The binder covers a patch of β-strands on its target, the ChsH2 C-terminal OB-fold domain-containing protein of Steroidobacter denitrificans. Aromatic and aliphatic side chains mingle here with polar ones and an acidic glutamate, and loops border the patch. None of these binders has been made or tested, so every structure and binding effect is a computed prediction.

The target's sequence is: MKRRHIAPDLFEETSAGPRLVGGRNKTDGRVVFPLPGGSERELYERMLLGSKGTLWGWTVQRFRPGSPPYAGAGKDDFRPFVVGFLSIPDEVIVEGYIEAEPDTLRVGQPMELTTRVFSTNADGTEVTIYAFRPTI

The starting binder, a nanobody, is: QVQLVESGGGLVQAGGSLRLSCAASGSIFGILTMGWYRQAPGKQRELVATIFSNGNTMYADSVKGRFTISRDNAKNTVYLQMNSLKPEDTAVYYCRHGEIEGGRFISYWGQGTQVTVSS

The predicted pose of the binder on its target:
């Protein structure tokens, strides 16, 4: 069993489940996600975000993204997926994958953080990313 | 690669209106979301409005009822109609196009356009 996160310092496994890695601005206390890198990193204290939120909006991605120019390589393995904006109370709005059938979603729906396999490498290594799913 | 150019900012009296435009060019495929963020001096960039590919919209509470996001897909342009402007709306406004590359959420940002609301 080989697993790794899609990016370092994006989310973190804890004994109570996964948590997103964000930042709290040292000057005004505002919370951001993801934790900024580079020259802006020093403006923030690293923090783990809340794991529950409410759904503000979503969309279904029905075409393979990020293929410039899309040369018609359209693989039969592409599957539509759901992306949404989640409000984490008193913290931040986060864009993330939604683990639910889109026709069952509603604005304001309670959601909780989880993880999903994004891809599996040829050597069997699973690459994981954060996601959200309905709590009810 | 996506390039975003904002326009329509400027100086306006409180209670006035402005319309921001964001024209997108380059390799624009599979755009997931389009939206506007703003940043006042010393503050973090905050979400103002988002429009999803399915046409649904989302607004920050501070601008609901005053701002309207829309898009013209034929021109690859997103608009922000800002009415009943307040001094608190003073900020640099950035256009954002969001998409997914290699499983990660990628943001493309414009250079920003200044909006200044005088009292």
């Amino acid at each position: 069993m080989k697993r790794r996160h899609i990016a370092p310092d994006l989310f973190e496994e804890t004994s109570a489940g996964p948590r997103l890695v964000g930042g709290r601005n040292k000057t005004d206390g505002r919370v951001v996600f993801p934790l900024p890198g580079g020259s802006e990193r020093e403006l923030y204290e690293r923090m783990l975000l809340g794991s529950k939120g409410t759904l503000w909006g979503w969309t279904v991605q029905r075409f393979r993204p990020g293929s410039p120019p899309y040369a018609g390589a359209g693989k039969d393995d592409f599957r539509p997926f759901v992306v949404g904006f989640l409000s984490i109370p008193d913290e931040v709005i986060v864009e993330g994958y939604i683990e639910a059938e889109p026709d069952t979603l509603r604005v304001g729906q309670p959601m909780e953080l989880t993880t999903r396999v994004f891809s599996t490498n040829a050597d069997g290594t699973e690459v994981t990313i954060y996601a959200f799913r309905p709590t009810i | 690669q996506v390039q975003l150019v904002e326009s329509g900012g400027g100086l306006v009296q409180a209670g006035g209106s402005l319309r921001l435009s964001c024209a997108a060019s380059g390799s624009i495929f599979g755009i997931l979301t389009m939206g506007w963020y703003r940043q006042a001096p010393g503050k973090q960039r905050e979400l103002v409005a988002t429009i999803f590919s399915n046409g649904n919209t989302m607004y920050a509470d501070s601008v609901k009822g005053r701002f309207t996001i829309s898009r013209d897909n034929a021109k690859n342009t997103v608009y922000l109609q800002m009415n009943s402007l307040k001094p608190e709306d003073t900020a640099v406004y950035y256009c954002r196009h969001g998409e997914i590359e290699g499983g990660r959420f990628i943001s493309y940002w414009g250079q920003g356009t200044q909006v200044t609301v005088s009292s």

Residues are numbered sequentially along each chain, rather than by an antibody scheme. Each trial swaps binder residues in the template, meaning the best design so far, and is compared with it. CDR1, CDR2 and CDR3 are the binder's three variable loops.

What is the verdict on F52Y with F105L? Strongly detrimental, by prediction. In the template, Phe52 of CDR2 lies against the target's Gly57, Trp58, Thr59 and Phe85, while Phe105 of CDR3 rests on its Val83, Glu95, Gly96, Tyr97 and Tyr130. The variant has no reliable docked position. An added hydroxyl at one site or a lost ring at the other could spoil the fit, but the pairing hides which matters.

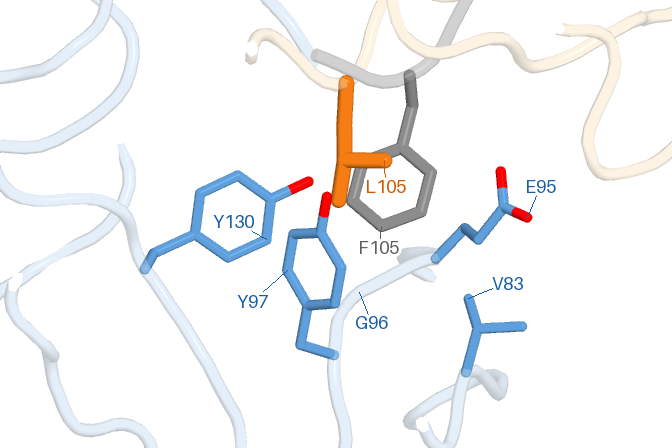
F105L beside the target's Val83, Glu95, Tyr97 and Tyr130, with the old side chain gray, the new one orange and target residues blue. Dashes in these pictures mark polar contacts in a single prediction; the text counts only contacts that most of the models share.

Is the variant with T50L and N54F predicted to bind more strongly? No, it appears to bind far more weakly. In CDR2, Thr50 touches the target's Phe85, and Asn54 hydrogen-bonds to the backbone of its Trp58. Both replacements are larger and greasier, and a phenylalanine side chain cannot make that bond. Crowding or the missing bond may be why the complex becomes uncertain.

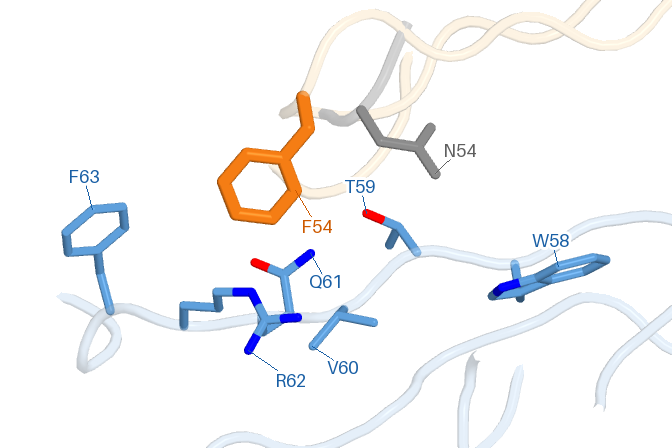
N54F along the target's Trp58 to Phe63.

Do N56V and F105T hurt predicted binding? Yes, badly. The binder's Asn56, in CDR2, only grazes the target's Trp58, whereas its Phe105 is extensively engaged. Small, polar threonine covers much less surface than a ring, making it the likelier cause of the unsettled docking, though valine may contribute.

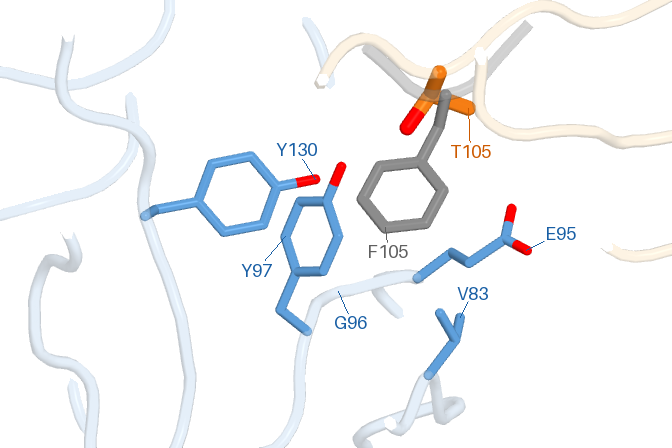
F105T, laid onto the earlier design's pose, near the target's Val83, Glu95, Tyr97 and Tyr130.

Does F105Y improve recognition of the target? No, predicted recognition worsens sharply. This lone swap keeps the ring and adds only a hydroxyl, yet no convincing complex forms. The site among the target's Val83, Gly96 and Tyr97 may lack room for that group, or a partner to replace the water it would shed.

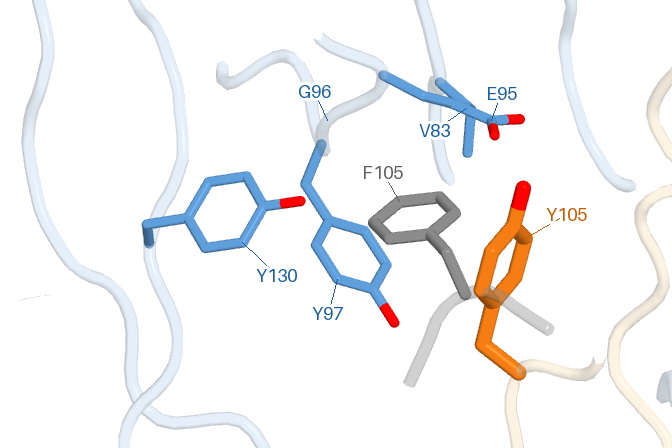
F105Y, laid onto the earlier design's pose, among the target's Val83, Gly96, Tyr97 and Tyr130.

Is I100Y good or bad for binding? Very bad, as modelled. Ile100 of CDR3 nestles against the target's Phe81 and Tyr97, and with tyrosine the binder cannot be placed with confidence. A compact, branched side chain plausibly fits between these aromatics better than a long ring with a polar tip.

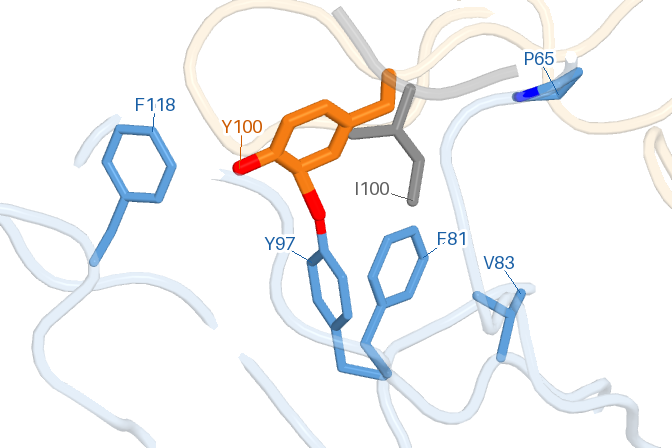
I100Y near the target's Pro65, Phe81 and Tyr97.

Which is expected to bind more tightly, the variant with R96E and G103N or the template? The template, by a wide margin. In CDR3, Arg96 forms a salt bridge with the target's Glu95, and the backbone of Gly103 hydrogen-bonds to its Tyr97. The variant finds no dependable binding mode. Setting one acid opposite another is a natural suspect, but losing glycine's flexibility could also matter.

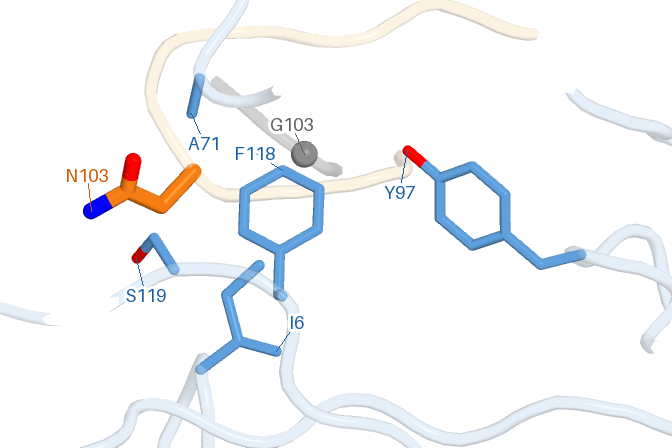
G103N near the target's Ile6, Tyr97 and Phe118.

What is the verdict on G102Y with F105D? The prediction is severely detrimental, leaving the docking unresolved. Gly102 of CDR3 merely brushes the target's Ile6 and Phe118, and tyrosine adds considerable bulk there. Aspartate replaces the binder's Phe105 ring with a negative charge near the target's Glu95, probably a poor match, although the effects cannot be separated.

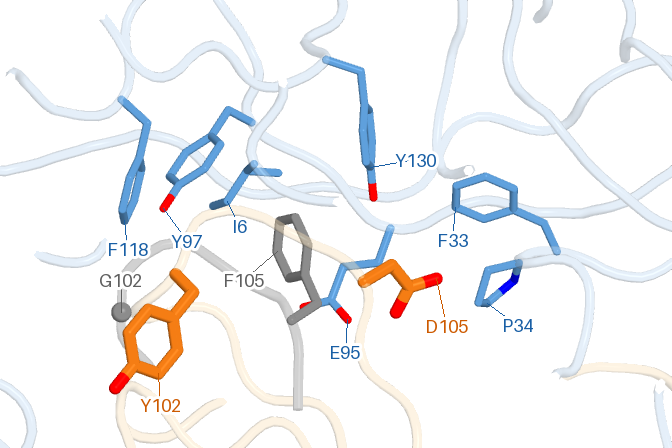
F105D and G102Y with the target's Ile6, Glu95, Tyr97 and Phe118.

Is the variant with G102N and F105Y predicted to bind more strongly? No, much more weakly. It again lacks a trustworthy placement. Tyrosine at binder position 105 has that effect alone, so we learn only that asparagine at the lightly engaged position 102 does not rescue it.

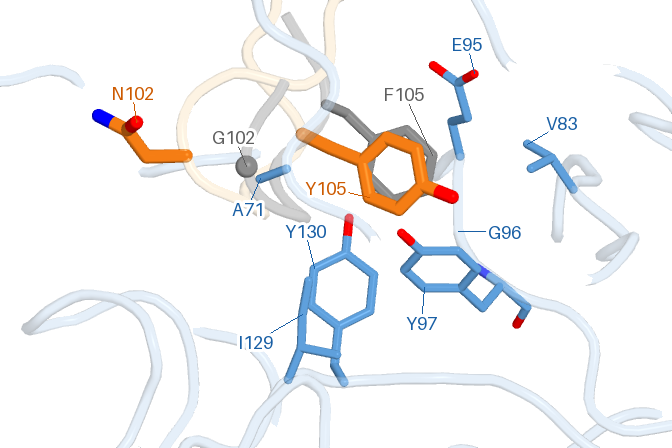
F105Y and G102N with the target's Ala71, Val83, Glu95 and Tyr97.

Does R104L hurt binding? No, it is predicted to help. Arg104 of CDR3 leans on the target's loop residues Ile6 and Ala7, and leucine keeps both contacts. These nonpolar neighbours offer nothing to a charge, which probably explains the preference.

The rest of the interface shifts too. In the binder's framework, Leu47 gains contact with the target's Trp56, and Gln44 trades a hydrogen bond to the target's Tyr44 for packing on its Arg30. The binder's Leu32 and Met58 leave the target's Gln61 and Phe85, respectively. R104L enters the template.

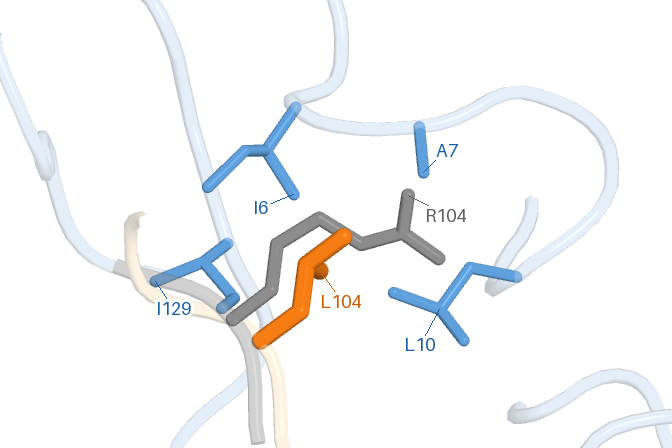
R104L beside the target's Ile6, Ala7 and Leu10.

Does F105Y improve recognition in this updated template? No, computed recognition falls steeply. Phenylalanine still holds the same target patch, from Val83 to Tyr130, and tyrosine still leaves the complex ill-defined. Having leucine next door evidently does not make the hydroxyl acceptable.

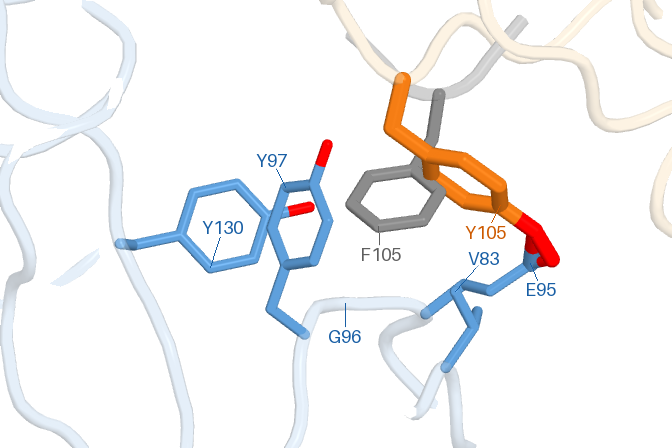
F105Y against the target's Val83, Glu95, Tyr97 and Tyr130.

Are S53N and M58L good or bad for binding? Good, according to the prediction. Both lie in CDR2. Ser53 hydrogen-bonds to the target's Thr59, and the longer asparagine reaches both Thr59 and Gln61. Met58 touches the target's Trp56, and leucine contacts Phe85 as well. An amide suits the polar pair and a branched hydrocarbon suits the aromatic pair, so either swap could supply the gain. Both join the template.

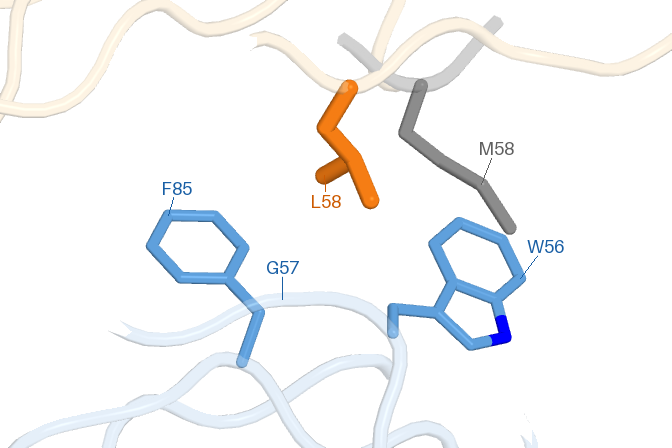
M58L next to the target's Trp56, Gly57 and Phe85.

Which is expected to bind more tightly, the G103L variant or the template? The template. Leucine keeps the backbone hydrogen bond from CDR3 to the target's Tyr97 and adds packing on its Ile6, Tyr70, Gly72 and Phe118, while the binder's Leu58 loses the target's Phe85. These contacts do not readily explain the decline. Perhaps the loop needs a backbone shape that comes easily only to glycine.

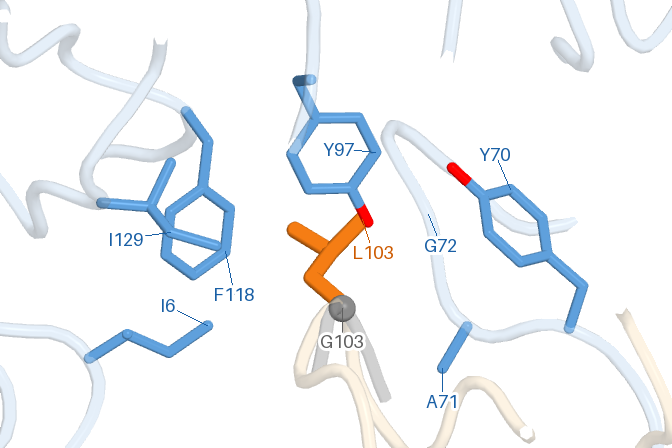
G103L among the target's Ile6, Tyr70, Gly72, Tyr97 and Phe118.

What is the verdict on T33K with N53Q? Detrimental, as computed. Thr33 of CDR1 touches the target's Phe85; lysine keeps that contact and adds a salt bridge to its Glu95. Glutamine at binder position 53 keeps the bond to the target's Gln61 but drops Thr59, and the binder's Phe52 slips off the target's Trp58. The CDR2 losses may outweigh the new bridge, or lysine may be costly to bury beside an acid already paired with the binder's Arg96.

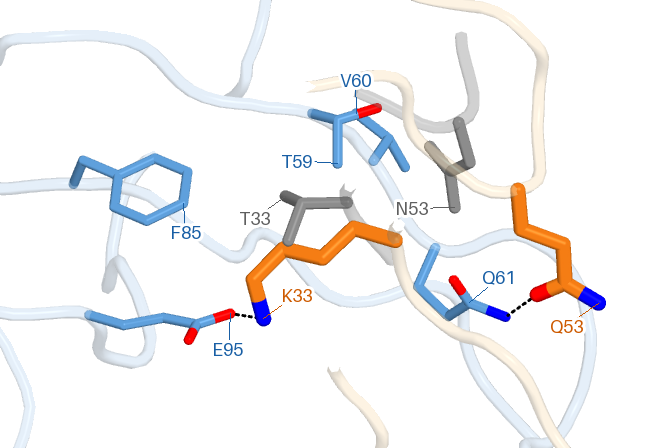
N53Q and T33K with the target's Thr59, Gln61, Phe85 and Glu95.

Is the variant with L32E and F105Y predicted to bind more strongly? No, far more weakly, with no credible docked arrangement. Leu32 of CDR1 and Phe105 of CDR3 both press on the target's Val83. Glutamate seems ill suited to that nonpolar neighbour, but F105Y is enough to explain the result.

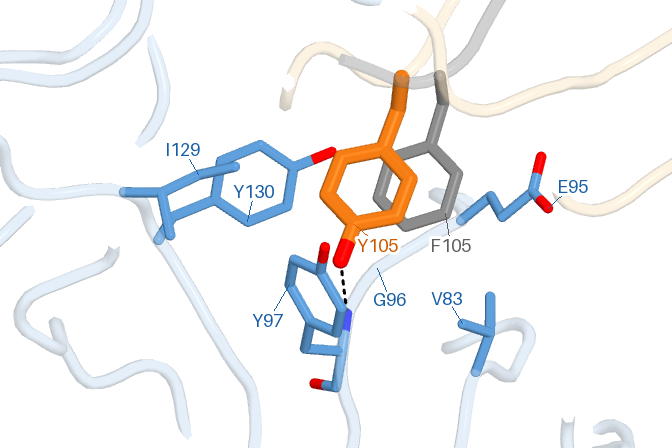
F105Y near the target's Val83, Glu95, Tyr97 and Ile129.

Do F29S and T33S hurt binding? No, they are predicted to help greatly. In CDR1, Phe29 only skims the target's Gly66, and serine there makes no lasting contact. Ser33 gives up threonine's contact with the target's Phe85 and just brushes its Glu95.

Farther away, the binder's Gln44 gains hydrogen bonds to the backbone of the target's Gly29 and Val31 and packs against Val31. The binder's Leu58 and Phe105 lose the target's Phe85 and Tyr130, respectively. The serines' own contacts do not explain the gain; a slimmer CDR1 may let the whole binder settle differently. Both swaps are kept.

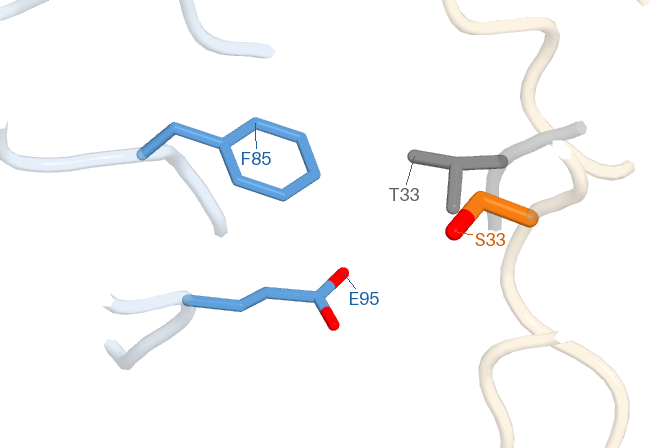
T33S near the target's Phe85 and Glu95.

The best design overall carries F29S, T33S, S53N, M58L and R104L. Its interface is modelled with confidence, and it is predicted to bind far better than the starting binder.

Its sequence is: QVQLVESGGGLVQAGGSLRLSCAASGSISGILSMGWYRQAPGKQRELVATIFNNGNTLYADSVKGRFTISRDNAKNTVYLQMNSLKPEDTAVYYCRHGEIEGGLFISYWGQGTQVTVSS

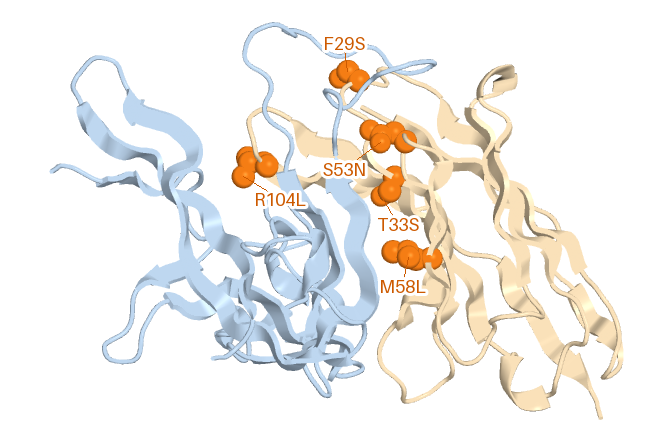
The final complex, with the target pale blue, the binder pale orange and side chains that differ from the start as orange spheres.

For this target, the predictions favor a nonpolar CDR3 core: Phe105 over the target's Val83, Gly96 and Tyr97, Ile100 against its Phe81 and Tyr97, and Leu104 on its Ile6 and Ala7. Alongside, the binder's Arg96 pairs with the target's Glu95, and a flexible Gly103 bonds to its Tyr97.

In CDR2, the favored design uses Phe52 and Leu58 to cover the target's Phe85 and Trp56, and asparagines at 53, 54 and 56 to bond with its Gln61 and Thr59. In CDR1, it keeps Leu32 on the target's Val83 and has small serines at 29 and 33, tested only together. The framework also takes part, with Gln44 bonding to the target's backbone and Leu47 on its Trp56, Phe85 and Ile93.

The clearest things to avoid in the binder are tyrosine at 100 or 105 and leucine at 103. Other replacements of Phe105, charge reversal at 96, bulky groups at 50 and 54, and lysine at 33 with glutamine at 53 are also disfavored, though only in combinations. Added contacts alone do not guarantee better predicted binding.